Side-chain replacements in a minibinder against a bacterial DUF4440 protein

The target was a bacterial DUF4440 domain-containing protein.

Target sequence: MRPGHTLPILLAAALGCQAAPATDTSAEAKQAIDAADANWARLTAAGHADSLAELYHANGVMLPPNMPPVHGREAIRAFMTTMNSMSSPPPVLRVWAESVWASGPHALELGRWHFAWPAAAKRPPGAPAADSGKYIVRWVQENGRWLMAQDIWNSDVALPMAPAPTPKKS

Starting binder sequence: MKEAYENFLTALSKVIDAAEEDEGSYGALYIILERAGPVIARARAALNGDDDDDDDYMSEEELEEYLEEWEEYLEDLLEALQQ

Structure prediction before any mutation:
Amino acid sequence: MRPGHTLPILLAAALGCQAAPATDTSAEAKQAIDAADANWARLTAAGHADSLAELYHANGVMLPPNMPPVHGREAIRAFMTTMNSMSSPPPVLRVWAESVWASGPHALELGRWHFAWPAAAKRPPGAPAADSGKYIVRWVQENGRWLMAQDIWNSDVALPMAPAPTPKKS
Amino acid sequence: MKEAYENFLTALSKVIDAAEEDEGSYGALYIILERAGPVIARARAALNGDDDDDDDYMSEEELEEYLEEWEEYLEDLLEALQQ
């Protein structure tokens, strides 16, 4: 009985379980996601809440900071419509993907965002004129379309602990 | 100041009620509630005679104007939500 015959058999079995390398679609996914992000920014500036909601998967989930998750495209549409009511005119959004990893019909995006509101915008008293932060989105591809399945974000800046003062001077 | 605070709370309550039936709409209002909490706390302290010793905070008159600005914003928001 020779131990060497057992080792080659075990090694061959391990090699047969290797994952196929042909599923890296990161470059193609990044191009599509960059285009979707540009469309997102355009729709945000236009105040098109219904169109923004359609970029989510039907069972998509938003994970906003400091609140419970929002489940499904219908609730996400209501969230976006209400957000549009909180600022008139809508903010200018910049969004950019820093990294995209994709395998088959799934992608992860790590990105940054920046909102700016015009000086004349109706907003809660003391709200900042700009805000910046980061996000992770999991995308799924269905029928050639990339849809957001989970979307989590937060600001780089903590909320103030006290109300912002009324502007003191000019 | 008591009247400005009560008017603000009434406007806030109407906005909450207008959105309360929908998970998404109520969720978005968390942004308003987070900003309103400190305003409520500051106004309640002023009404209870707990003077603010920090010179960087609003005077009672400035706080009253701030509450009136909040009420106006919330009334405009309520109109938008009901369209």

All structures and binding outcomes described here were computed predictions, not measurements.

The first candidate was E23W/A80G. Binder E23, in helix 2, had hydrogen-bonded to target H71, and A80, in helix 3, had rested against target S85. Edited this way, the binder was predicted to bind less strongly, and the starting sequence remained the working design. No reliable pose emerged. Losing the hydrogen bond or loosening the helix with glycine could have been responsible.

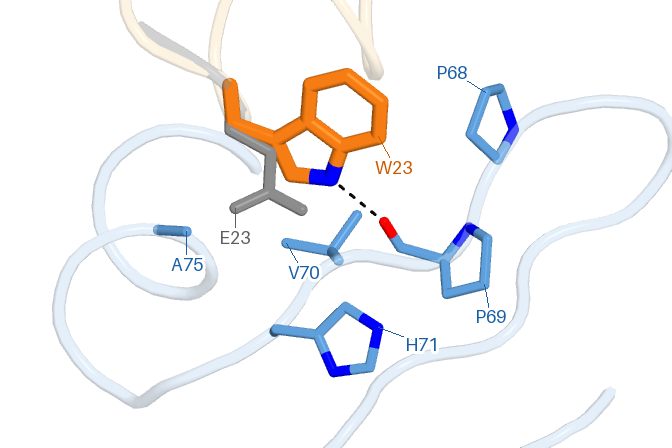
E23W is shown near target P68, P69, V70, H71 and A75, with the old side chain gray, the new one orange and target residues blue. These views use one predicted model apiece and draw its polar contacts as dashes; the text counts only contacts that most of the models share.

In E23P/G24E/E34H/D56Q, binder E23 and E34 had hydrogen-bonded to target H71 and N66, respectively. G24, in helix 2, had grazed target V70, A75, A78 and F79, and loop residue D56 had brushed target K168. The screen predicted much weaker binding, and the candidate was dropped. It had no dependable pose, and the four effects could not be separated.

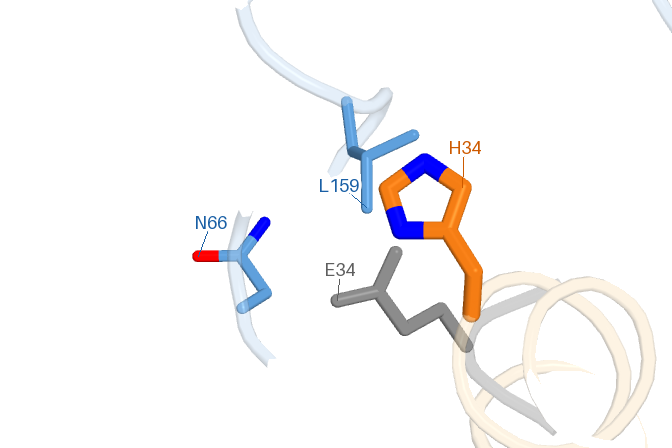
E34H is laid onto the earlier design's pose beside target N66 and L159.

E23Q/E34Q/R35F/D76E altered the same two glutamates, along with binder R35, which lay against target P124 and A127, and D76, which formed a salt bridge with target K122. This variant was modelled as about equally effective and was not kept. The pose shifted: Q23 had no lasting contact, Q34 hydrogen-bonded to the target's P65 backbone, F35 added target L159, and E76 kept the bridge while reaching target M86. New packing by binder Y26 may have offset contacts lost by S25 and A28.

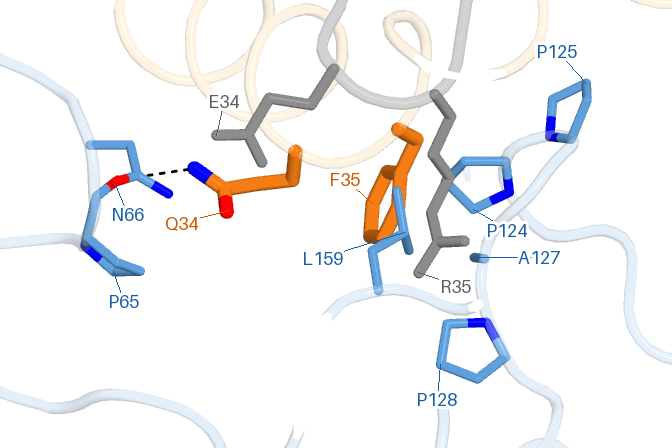
R35F/E34Q is shown with target P65, N66, P124, A127 and L159.

G24V/L29M changed two helix 2 residues with only faint contacts, G24 near target V70, A75, A78 and F79, and L29 near target T82 and M86. With these replacements the binder was expected to bind far less strongly, and neither was retained. It could not be placed reliably. Branched valine may have crowded the target, although L29M could also have contributed.

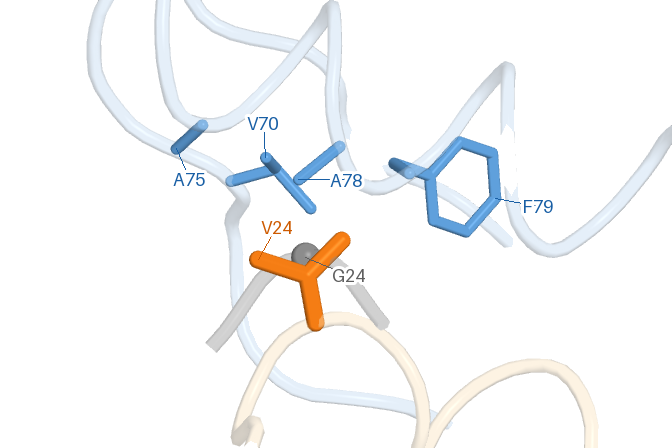
G24V is shown with target V70, A75, A78 and F79.

G27I replaced a helix 2 glycine that scarcely reached target M67 and F79. In the screen it was predicted to strengthen binding, and it entered the working design. I27 nestled against target M67, P68, V70 and F79, probably covering a hydrophobic patch that glycine had left open.

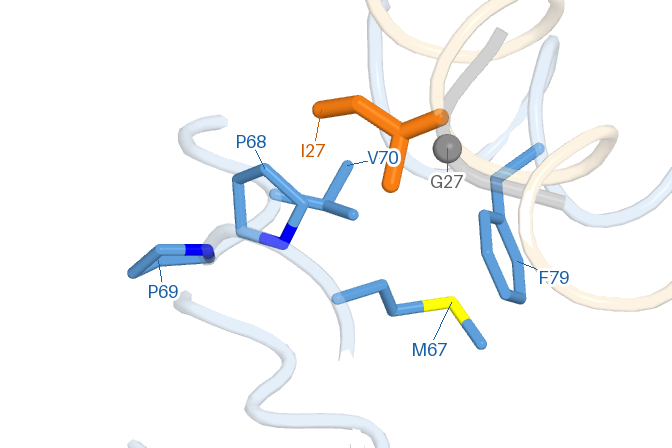
G27I is shown with target M67, P68, V70 and F79.

G24W placed tryptophan where the binder's glycine skimmed target V70, A75, A78 and F79. As a variant of the working design, it was a far weaker predicted binder and was discarded. No trustworthy pose was found. This single replacement suggested that helix 2 passed too close to the target here to admit a bulky side chain.

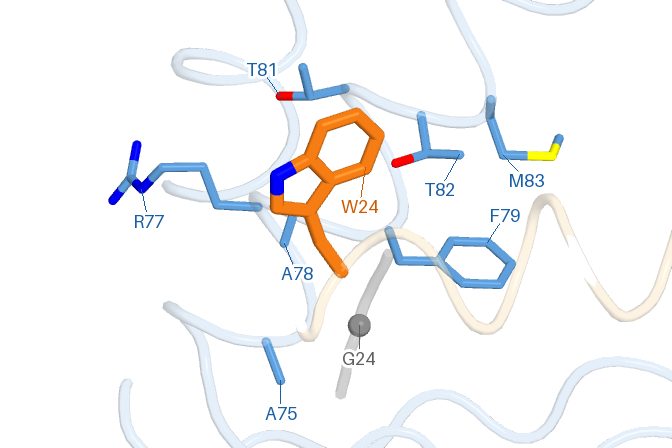
G24W is laid onto the earlier design's pose among target A75, A78, F79 and T82.

I27M exchanged the isoleucine lying against target M67, P68, V70 and F79. So edited, the binder was predicted to bind less strongly, and I27 stayed. Methionine reached the same residues, while binder I31 lost target M67 and binder L81 gained target T82. The more rigid isoleucine may have filled the patch at a smaller cost in flexibility.

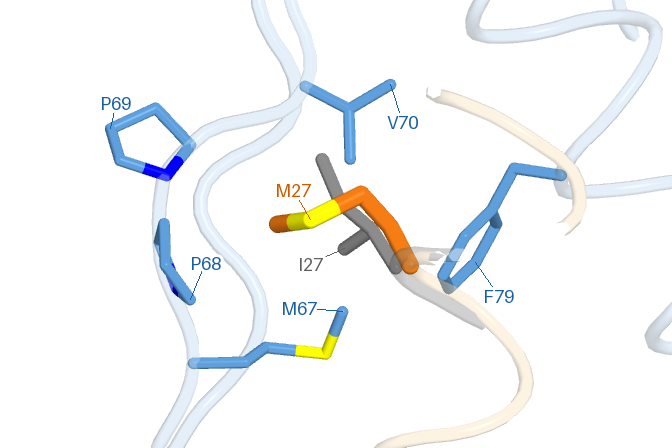
I27M is shown with target M67, P68, V70 and F79.

P38V replaced a helix 2 proline that only brushed target M161 in the working design. The screen predicted stronger binding, and V38 was carried forward. Valine met target A162, and binder L81 gained contact with target T82. Removing proline plausibly made the helix more regular while presenting a small hydrophobic group to the target loop.

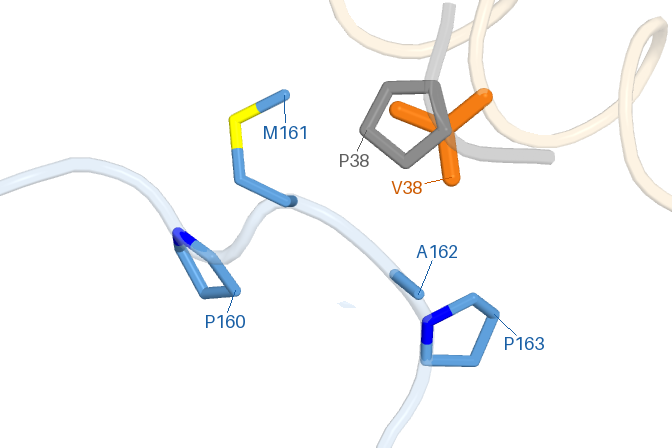
P38V is shown with target P160, M161, A162 and P163.

In L29I/D55N/Y57W/L81Y, binder L29 had grazed target T82 and M86, and L81 had leaned on target T82. In the binder's loop, D55 had contacted target K168, and Y57 had just reached target P165. This variant was computed to be a much weaker binder and was set aside. Without a reliable pose, the contacts offered no explanation.

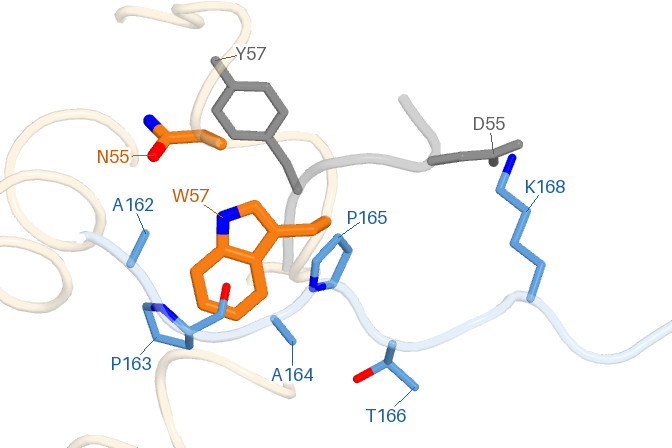
Y57W/D55N is laid onto the earlier design's pose near target P163, P165 and K168.

In R42K/D55E/Y66F/Y73W, binder R42 had skimmed target A162 and P163, and D55 had met target K168. In helix 3, Y66 had hydrogen-bonded to the target backbone at P125, and Y73 had done so at M86 while covering target R123, P124 and P125. Predicted binding was essentially unchanged, and the working design stood. F66 lost the hydrogen bond but reached target P163, W73 added packing against target M86, and K42 and E55 made only glancing contacts. Gains and losses may have cancelled.

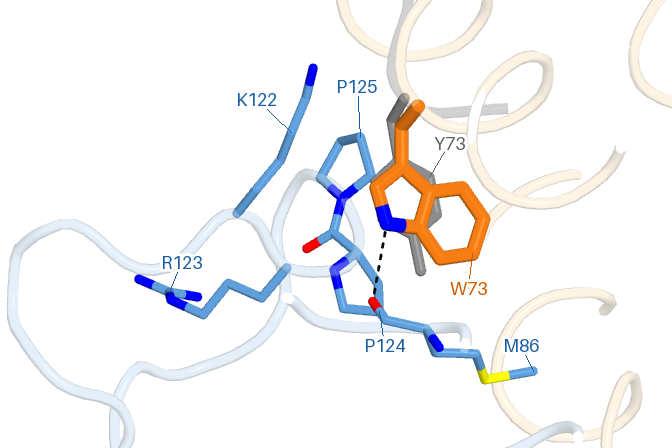
Y73W is shown with target M86, K122, R123, P124 and P125.

I31Y/R42K altered helix 2, where I31 sat against target M67, M83 and M86 and R42 lightly touched target A162 and P163. This variant was a stronger predicted binder and became the working design. Y31 spanned target M83, M86 and P124 and hydrogen-bonded to target R123, whereas K42 had no persistent contact. Tyrosine's longer reach was a plausible cause, but neither replacement was tested alone.

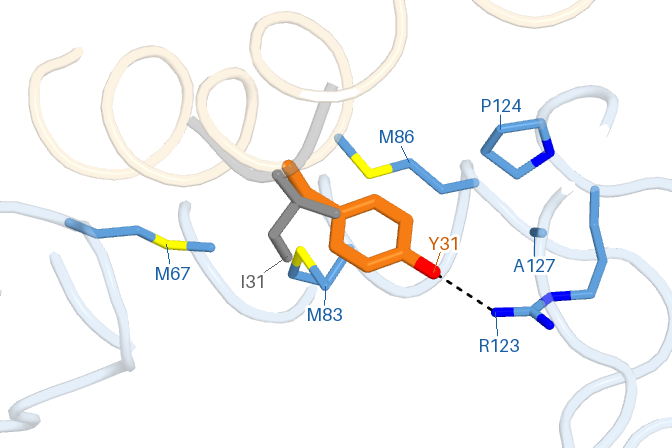
I31Y is shown with target M67, M83, M86, R123 and P124.

In I32V/Y73W, binder I32 had contacted target M86 and P124, and Y73 had lain across target M86 and R123 to P125. With both replacements the binder was expected to bind about as strongly, and they were not adopted. V32 lost target P124, and W73 lost target R123 but kept its hydrogen bond to the target's M86 backbone. Binder Y31 and Y66 lost hydrogen bonds, suggesting that those bonds were dispensable.

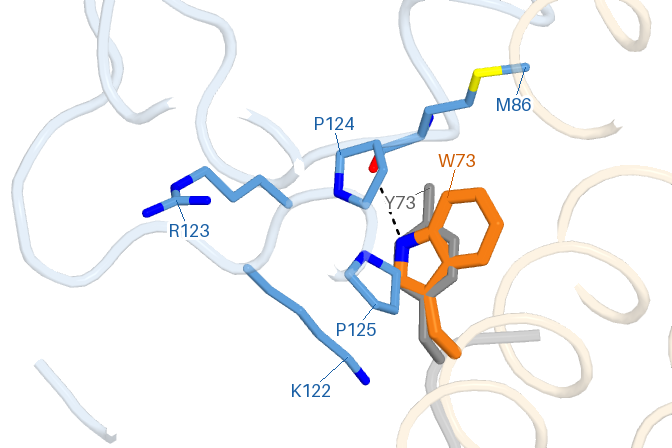
Y73W is shown beside target M86 and K122 to P125.

D17E/E20K/D22N/Y73W changed the same tyrosine, together with binder D17 and E20, in helix 1 without steady target contacts, and loop residue D22, which grazed target A78. The screen predicted stronger binding, and all four were carried forward. W73 kept the tyrosine's partners, and the other three gained none. Binder Y31 reached target M67, M58 met target P163, and E72 formed a salt bridge with target K122, although some other contacts lapsed. Because Y73W had also appeared in neutral candidates, the binder's reduced negative charge may have mattered, but no replacement was isolated.

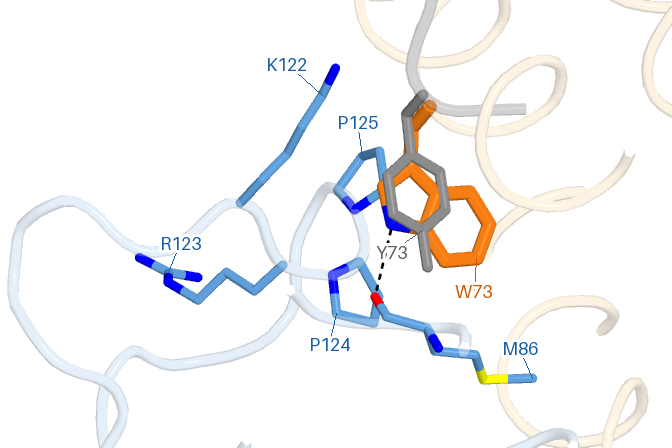
Y73W is shown against target M86 and the target loop from K122 to P125.

E34G removed a helix 2 side chain that now rested on target M161. This variant was modelled as about equally effective, and E34 was retained. G34 made no stable contact, while binder R35 picked up target G126. The glutamate apparently contributed little.

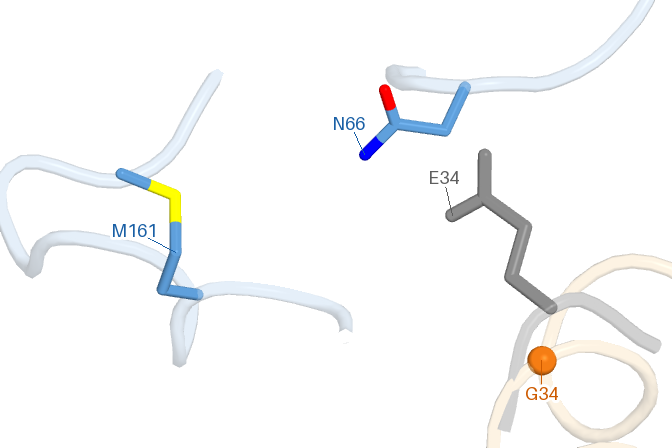
E34G is shown with target N66 and M161.

In G24P/E34Q/V38I/Y66E, binder G24 had skimmed target A75, A78 and F79, and E34 and V38 had touched target M161. Binder Y66 had lain against target P125 and P163 and hydrogen-bonded to the target's G126 backbone. Thus edited, the binder was predicted to bind less strongly, and the candidate was dropped. P24 and I38 made fuller contacts and Q34 hydrogen-bonded to the target's P160 backbone, but E66 disengaged, I27 lost target M67, and M58 lost target P163. Losing the aromatic ring may have outweighed the gains, or proline may have displaced helix 2.

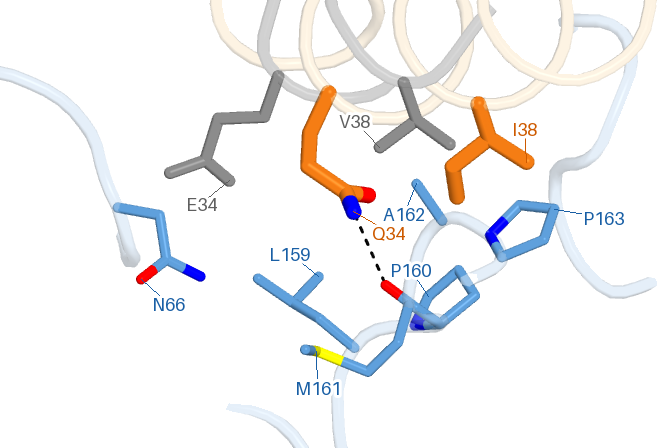
V38I/E34Q is shown with target N66, P160, M161 and A162.

E69D shortened a helix 3 glutamate that lay against target P125. The screen predicted much weaker binding, and E69 stayed. Aspartate hardly reached that proline, and binder E34 lost target M161. Shorter reach and poorer helix propensity may have contributed, but the contacts did not explain so large a loss.

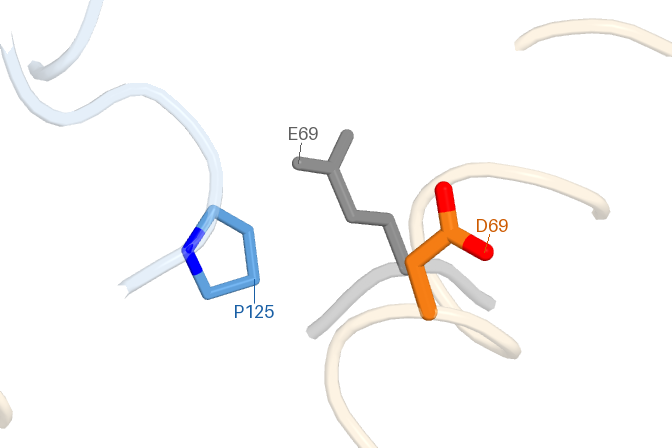
E69D is shown with target P125.

The best design overall was D17E/E20K/D22N/G27I/I31Y/P38V/R42K/Y73W. It was predicted to bind far more strongly than the starting binder, with a confidently modelled interface.

Final sequence: MKEAYENFLTALSKVIEAAKENEGSYIALYYILERAGVVIAKARAALNGDDDDDDDYMSEEELEEYLEEWEEWLEDLLEALQQ

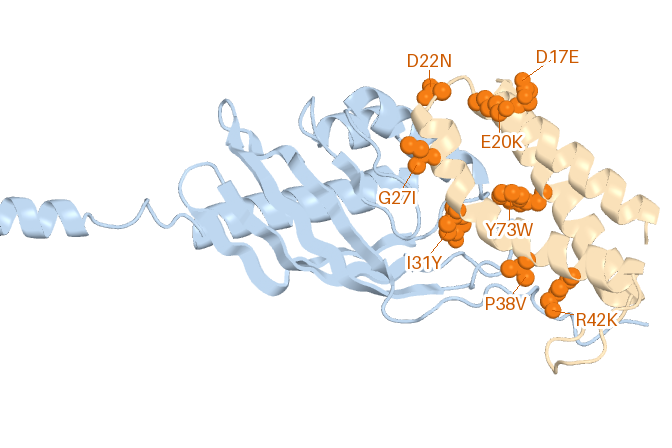
The final complex is shown with the target pale blue, the binder pale orange and side chains that differ from the start as orange spheres.

The predictions favored a largely hydrophobic face on binder helices 2 and 3. In helix 2, this meant isoleucine rather than glycine or methionine at 27, against target M67, V70 and F79, and valine rather than proline at 38, beside target M161. The favored design also placed a small A28 against target F79, T82 and M83, and an aromatic Y31 across target M67, M83, M86 and P124. In helix 3, aromatic residues at 66, 70 and 73 and glutamate at 69 surrounded target P125, while acidic residues at 72 and 76 paired with target K122. Binder position 34 tolerated losing its side chain. The predictions disfavored aspartate at 69 and bulk at 24, where every candidate that replaced glycine fared worse.